The surface this binder covers is mostly helical, a stretch of leucine, valine and isoleucine side chains with a tyrosine and several charged residues among them. It belongs to an RNA polymerase sigma-70 region 4 domain-containing protein from Streptosporangiales, and the binder is an antibody Fv. Every structure and binding outcome described here is computed, and none is measured.

Target sequence: MVVIAEAIRTLSASHREVLNETVLSKRTVNEAAEVLGLPVETIKSRVYYALRALRVALEERGVAT

Starting design: VH: QVQLVQSGAEVKKPGASVKVSCKASGYTFTFKNMHWVRQAPGQGLEWMGRISRDGERDKYAPRLQDRVTMTRDTSTSTVYMELSSLRSEDTAVYYCARRTDDEDFYWGQGTTVTVSS VL: DVVMTQSPLSLPVTLGQPASISCKSSQSLDELLLLFFPNWFQQRPGQSPRRLIYWMLLQDSGVPDRFSGSGSGTDFTLKISRVEAEDVGVYYCMQGFMGQMTFGQGTRLEIK

The predicted pose of the binder on its target:
Amino acid sequence: MVVIAEAIRTLSASHREVLNETVLSKRTVNEAAEVLGLPVETIKSRVYYALRALRVALEERGVAT
Amino acid sequence: QVQLVQSGAEVKKPGASVKVSCKASGYTFTFKNMHWVRQAPGQGLEWMGRISRDGERDKYAPRLQDRVTMTRDTSTSTVYMELSSLRSEDTAVYYCARRTDDEDFYWGQGTTVTVSS
Amino acid sequence: DVVMTQSPLSLPVTLGQPASISCKSSQSLDELLLLFFPNWFQQRPGQSPRRLIYWMLLQDSGVPDRFSGSGSGTDFTLKISRVEAEDVGVYYCMQGFMGQMTFGQGTRLEIK
């Protein structure tokens, strides 16, 4: 948990926002798009890049992904 | 576009061995991980193991580790799965599957292995 | 060892109606958020499996928008907003803990 929290803190504000509104809030992409007022394709793209960035941050901290 | 092409169907007797090949083609030749998954008739998917490019992260499913060997030939972009001491319960379709760094995911077409007396 | 448990195992659905498939992990995935998010696979009769959803949320290339995923922790859901005839097949959840593949038992979707 500490390692995840540290990795999340290295992400951009945009990446953290989309992760908070999807994975951490138990929402679908469509639901997060509604909450954030953004197109579904924008949310898909942001989730993709946020999770890629999270993977890199975790791997830098010794976590195999 | 990446394709995974597997060797043809095999019929074996109990106690024999089978070696199934899986050849990768396309833009990326790196085998970060290649997985093998089998499916007995009417059953679900069972992970058998994975092989990594340099062998450091190879792992076999515990149920099969004493009978399965996975090898690679990087010059032909081919991986192999060999299962020894075959039993009738090993009758299944055997798939190779691969995830790339870009999180793309590919399955081979499957290889039917039939073990009967 | 992580076990992925699907429900229902058999899912008859009327064309055009929604469908929902549940998958539960024997291990809390908050700790596993580090490693891999659940994937969902579809296997049509006589075919290799094909990925529908990766990282719990994202549709794979060519997957219709009617397929969606959600969840966290131990509980994950695949939803089909409107079932079509081409959706017949078996659906598997999968978790990639430490680069391994742990599959659920499968859910057979049929048109009734």

Numbering runs sequentially along each chain and follows no antibody scheme. Binder residues are marked heavy or light, and unmarked residues are the target's. Each mutant is built on and compared with the reference, the best design so far, which at first is the starting design.

Q: What happens with heavy Arg57Asp + heavy Asp101Glu + light Leu34Tyr?

A: Computed binding goes up, and this mutant becomes the reference. Heavy position 57 gives up a faint contact with target Ala64, heavy Glu101 only grazes Arg55 where the aspartate makes a backbone hydrogen bond, and light position 34 has no lasting contact either way. These sites do not explain the gain. It may come from new contacts elsewhere: light Leu33 with Val63, light Ser68 with Thr28, and a backbone hydrogen bond between light Asp65 and Asn30.

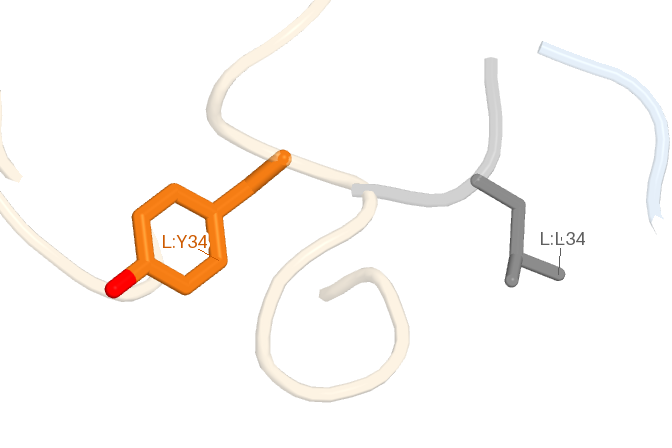
Light Leu34Tyr, with the old binder laid onto the new pose, the old side chain gray and the new one orange; target residues, blue in close-ups, are too distant to be drawn here. Only one of the repeated predictions is pictured each time, with dashes for its possible hydrogen bonds; the text goes by what most predictions agree on, which may be fewer bonds.

Q: How does light Leu32Tyr + light Phe36Trp fare?

A: It is predicted to bind far more weakly. In the reference, light Leu32 rests against target Ile4, Ile8 and Leu24, while light Phe36 lies against Leu51, Leu54, Arg55, Leu58 and Thr65. The mutant cannot be placed reliably on the target. Larger rings with polar groups may fit poorly at these mostly nonpolar CDR-L1 contacts.

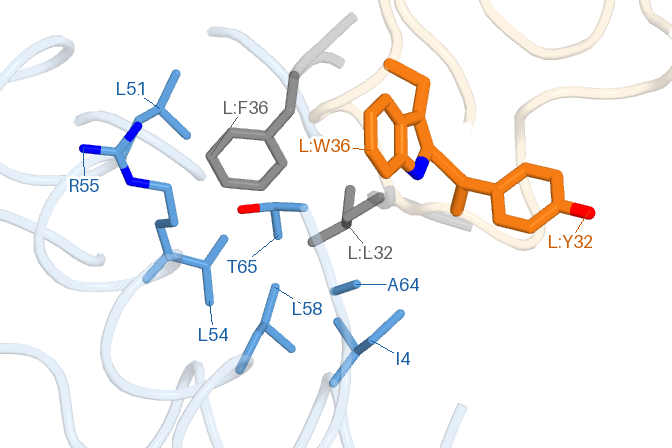
Light Phe36Trp + light Leu32Tyr, laid onto the reference pose, with target Ile4, Leu51, Leu54, Arg55 and Leu58.

Q: What does light Glu31Tyr + light Tyr54Val + light Trp55Phe do?

A: It is expected to reduce affinity. Light position 31 lets go of target Met1, and light position 54, in the framework, lets go of Tyr48. In CDR-L2, light Phe55 keeps Tyr48 and Leu51 but misses Arg52 and Arg55, which the broader tryptophan ring reaches. The pose also shifts, plausibly because less aromatic surface holds it in place.

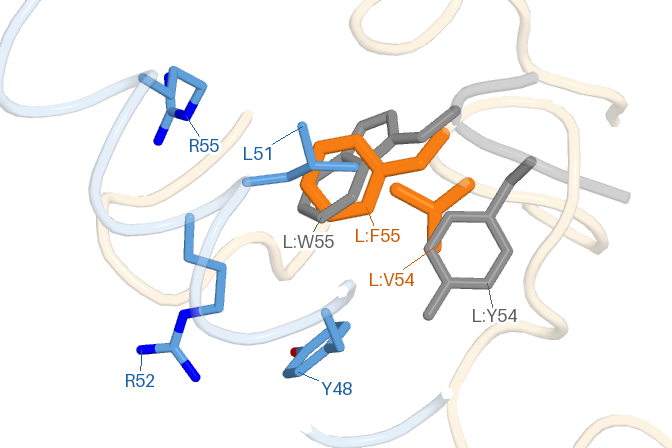
Light Trp55Phe + light Tyr54Val beside target Tyr48, Leu51, Arg52 and Arg55.

Q: What follows from heavy Glu101Lys + light Phe37Gln + light Leu58Ile?

A: Computed binding goes down. Beforehand, heavy Glu101 grazes target Arg55, light Phe37 touches Thr65, and light Leu58 meets Lys44, Val47 and Tyr48. No dependable pose emerges afterwards. A lysine near Arg55 could be repelled, and losing the phenyl ring could cost packing, but neither effect is isolated.

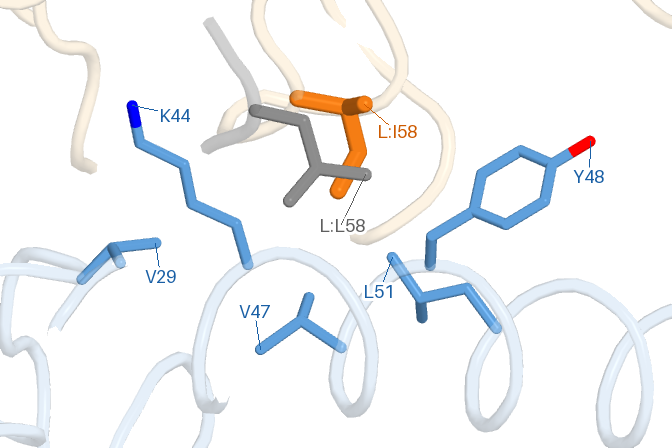
Light Leu58Ile with target Val29, Lys44, Val47, Tyr48 and Leu51.

Q: How does light Leu33Ile + light Pro38Gln compare with the reference?

A: It is predicted to bind much more tightly, and both changes carry forward into the new reference. The contacts do not show why. Light Ile33 touches target Val63 just as leucine does, light position 38 has no steady partner before or after, and light Phe36 even loses Leu58. Replacing a rigid proline or adding a beta-branched residue may let CDR-L1 adopt a more suitable shape.

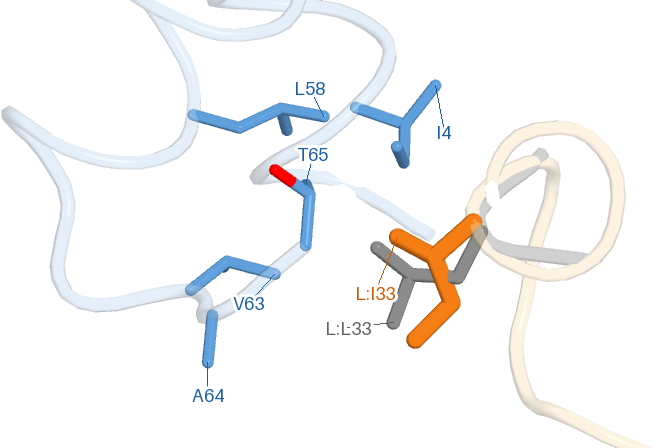
Light Leu33Ile with target Ile4, Leu58, Val63, Ala64 and Thr65.

Q: What is the effect of heavy Glu103Tyr + light Met56Tyr?

A: The pair is predicted to be very harmful. Heavy Glu103, in CDR-H3, forms a salt bridge with target Arg55, and light Met56 leans on Val23. The mutant has no trustworthy pose to inspect, but a neutral tyrosine cannot keep the charge pairing, and a stiff ring may fit worse than flexible methionine.

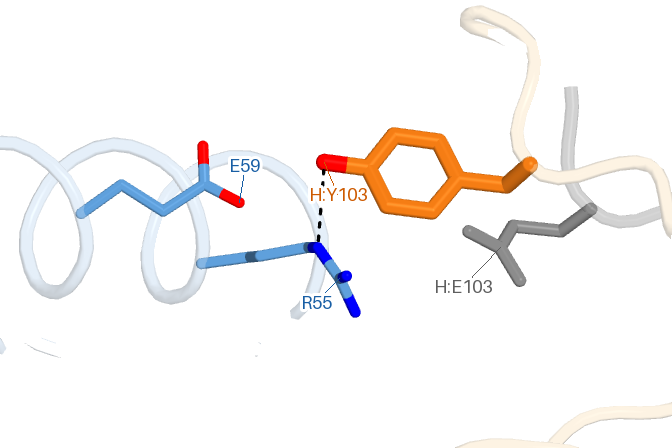
Heavy Glu103Tyr near target Arg55 and Glu59.

Q: What about heavy Glu103Ser + light Phe36Leu + light Met56Gly?

A: This mutant is predicted to bind more weakly. Heavy Ser103 offers target Arg55 a hydrogen bond in place of the salt bridge. Light Leu36 keeps Leu51, Leu54 and Arg55 but loses Thr65, and light Gly56 has no side chain to reach Val23. Each change trims an interaction, and a firmer contact between light Leu57 and Val47 apparently does not compensate.

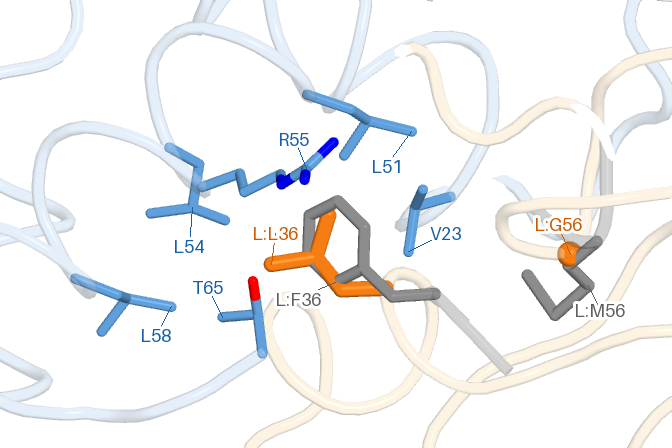
Light Phe36Leu + light Met56Gly with target Val23, Leu51, Leu54, Arg55 and Thr65.

Q: Where does light Met56Leu + light Leu58Ile lead?

A: Computed binding stays about level, so the reference is kept. Light Leu56 still touches target Val23, and light Ile58 adds Leu51 to Val47 and Tyr48. Light Leu57 settles against Val47, while light Gln59 loses Lys44 and light Asp65 loses its hydrogen bond with Asn30. Both changed sites seem to accept another aliphatic side chain of similar size.

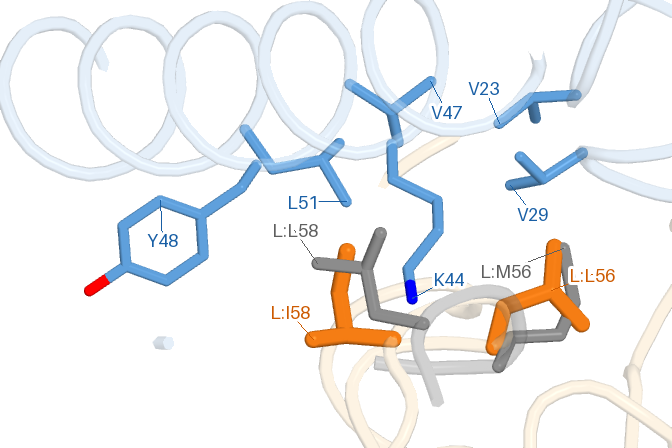
Light Leu58Ile + light Met56Leu with target Val23, Val47, Tyr48 and Leu51.

Q: What comes of light Met56Tyr + light Leu57Phe?

A: Affinity is expected to fall sharply. In the reference, light Met56 sits on target Val23, and light Leu57 skims Thr22, Val23, Arg27, Val29 and Val47. The mutant's placement is too uncertain to give new contacts. Neighbouring rings may crowd this part of CDR-L2; light Met56Tyr has now appeared twice with a large predicted loss, though never alone.

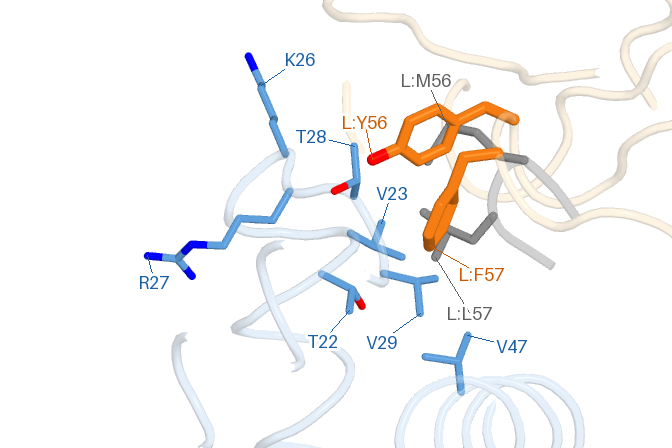
Light Leu57Phe + light Met56Tyr with target Thr22, Val23, Arg27, Val29 and Val47.

Q: How does heavy Glu101Arg + light Glu31Asp + light Trp55Met turn out?

A: Computed binding goes down steeply. Light Trp55 spans target Tyr48, Leu51, Arg52 and Arg55, whereas methionine retains only Leu51, which suggests that a slender chain cannot replace the flat ring. The shorter light Asp31 loses Met1 and Ile4, and heavy Arg101 gives up the glancing contact with Arg55.

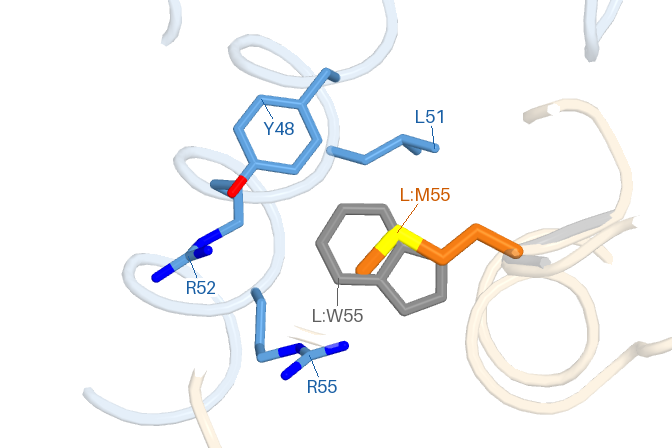
Light Trp55Met with target Tyr48, Leu51, Arg52 and Arg55.

Q: What does heavy Asp102Glu + light Phe36Pro bring?

A: It is expected to reduce affinity greatly. Heavy position 102 only brushes target Tyr48 with either acid. Light Pro36 keeps Leu54 but loses Leu51, Arg55 and Thr65, making it the likelier cause, since proline removes the aromatic ring and constrains the backbone. Heavy Lys32 gains a salt bridge with Glu59, but both it and heavy Arg99 now sit near the like charge of Arg55.

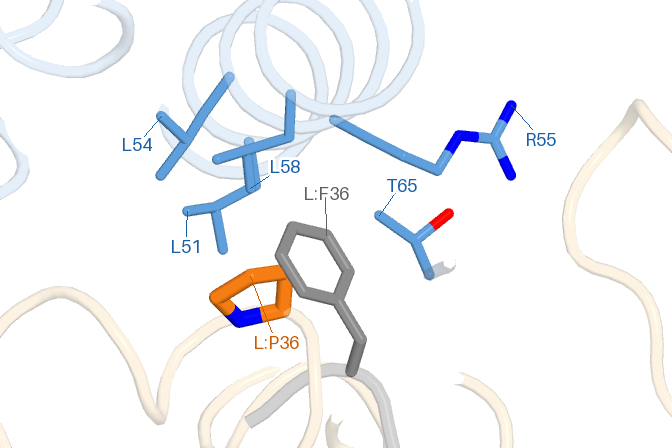
Light Phe36Pro with target Leu51, Leu54, Arg55, Leu58 and Thr65.

Q: What happens with light Phe37Gln + light Trp55Val + light Leu58Val?

A: Much weaker binding is predicted. In the reference, light Phe37 covers target Thr65, light Trp55 covers Tyr48, Leu51, Arg52 and Arg55, and light Leu58 covers Val47 and Tyr48. No convincing pose is found for the mutant. All the replacements are smaller or more polar, so lost nonpolar packing is a reasonable inference.

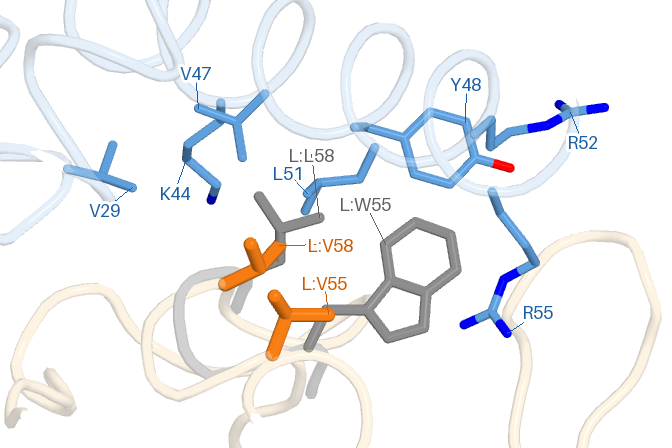
Light Trp55Val + light Leu58Val with target Val47, Tyr48, Leu51, Arg52 and Arg55.

Q: How does light Glu31Ile + light Leu35Met + light Leu57Trp fare?

A: The combination is predicted to be strongly harmful. Light Trp57 turns glancing contacts into packing against target Thr22, Val23, Val29 and Val47, and hydrogen bonds to the Arg27 backbone. Light Met35 keeps Val23 and Leu51. However, light Ile31 loses Met1 and Ile4, light Met56 loses Val23, and light Ser70 and light Ser72 leave Thr28 and Lys26. The large ring may win its contacts at its neighbours' expense.

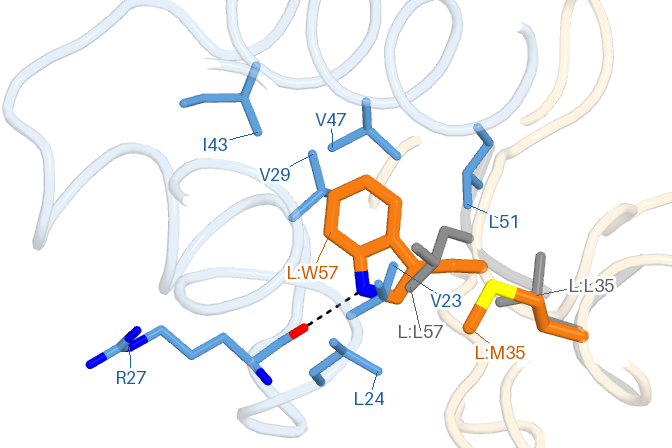
Light Leu57Trp + light Leu35Met with target Val23, Arg27, Val29, Val47 and Leu51.

Q: What results from light Leu32Trp + light Leu35Tyr + light Phe36Gln?

A: Computed binding drops a long way. Light Trp32 holds target Ile8 and Leu24 but loses Ile4 and Val23, while light Tyr35 adds Leu19 and Leu54. Light Gln36 loses Thr65 and trades packing on Leu51 for a hydrogen bond to its backbone. Light Trp55 also slips off Arg55. Polar groups are probably a poor match for this leucine-rich patch.

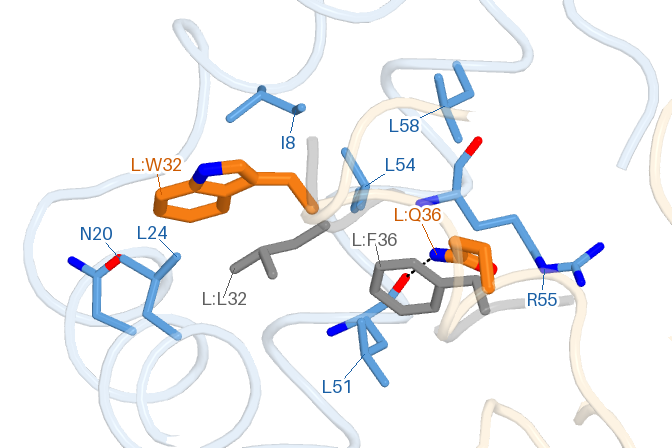
Light Leu32Trp + light Phe36Gln, the old binder laid onto the new pose, with target Ile8, Leu24, Leu51, Leu54 and Arg55.

Q: What is the effect of light Phe36Asn + light Gln59Thr?

A: The mutant is predicted to bind far more weakly. Light Asn36 keeps only target Arg55, losing Leu51, Leu54 and Thr65. Light Thr59 hydrogen bonds to Lys44, which the glutamine packs against, so that partner remains. The small polar side chain facing the leucines is the more likely problem, and light Leu32 also parts from Ile4.

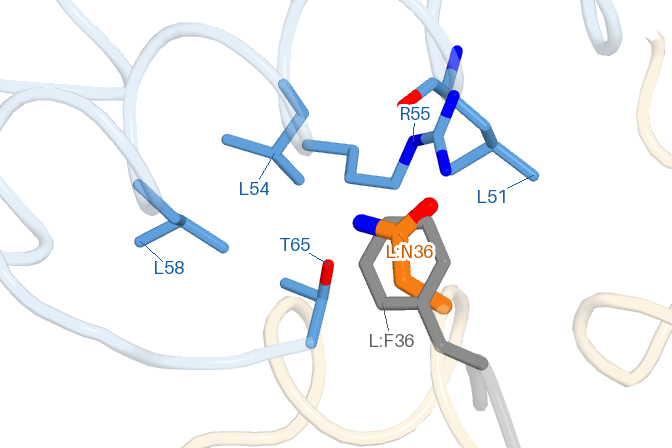
Light Phe36Asn with target Leu51, Leu54, Arg55, Leu58 and Thr65.

Q: What does light Glu31Leu + light Phe36Thr + light Leu57Tyr do?

A: It is expected to reduce affinity severely. Light Thr36 keeps none of the phenylalanine's contacts, and light Leu31 exchanges target Met1 and Ile4 for a faint touch on Leu24. Light Tyr57 hydrogen bonds to the Arg27 backbone and lies against Thr28 and Val29, but the pose moves and light Met56 leaves Val23. Gains on that target loop apparently cannot offset losses on the helices.

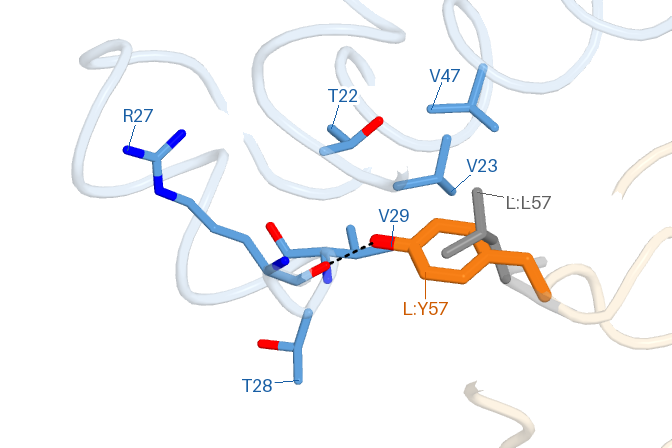
Light Leu57Tyr with target Thr22, Val23, Arg27, Thr28, Val29 and Val47.

The best design overall is the fifth mutant, which carries heavy Arg57Asp + heavy Asp101Glu + light Leu33Ile + light Leu34Tyr + light Pro38Gln. It is predicted to bind much more tightly than the starting design, although its modelled interface is only moderately certain.

Final design: VH: QVQLVQSGAEVKKPGASVKVSCKASGYTFTFKNMHWVRQAPGQGLEWMGRISRDGEDDKYAPRLQDRVTMTRDTSTSTVYMELSSLRSEDTAVYYCARRTEDEDFYWGQGTTVTVSS VL: DVVMTQSPLSLPVTLGQPASISCKSSQSLDELIYLFFQNWFQQRPGQSPRRLIYWMLLQDSGVPDRFSGSGSGTDFTLKISRVEAEDVGVYYCMQGFMGQMTFGQGTRLEIK

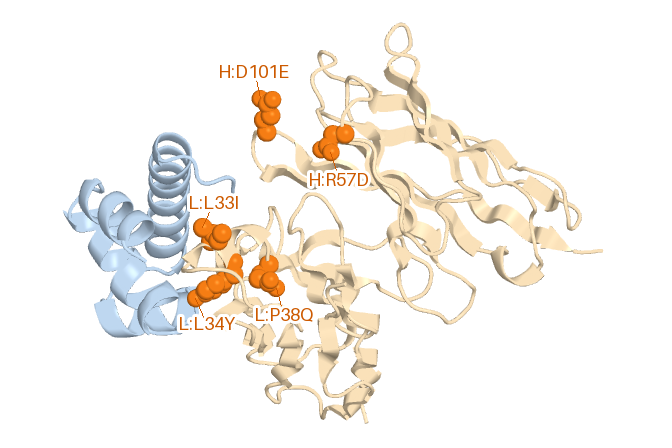
The whole final complex, with the target pale blue, the binder pale orange and the side chains that differ from the start as orange spheres.

The predictions favor a largely nonpolar interface carried by CDR-L1 and CDR-L2. At its centre are light Phe36, against target Leu51, Leu54, Arg55 and Thr65, and light Trp55, across Tyr48, Leu51, Arg52 and Arg55. Every mutant replacing either ring has lower computed binding, though always alongside other changes. Around them, the predictions prefer medium aliphatic side chains: leucine at light 32 and 35, methionine or leucine at light 56, and leucine or isoleucine at light 58. They also favor light Ile33 together with light Gln38, and keeping light Glu31, light Phe37 and the acid at heavy 103 that pairs with Arg55.

The changes to avoid, on the same predicted evidence, are shrinking the central rings or making them polar, putting bulky aromatics at light 32, 35, 56 or 57, and placing positive charge at heavy 101, near target Arg55. New contacts at one site appear to be worth little when the established packing around them is lost.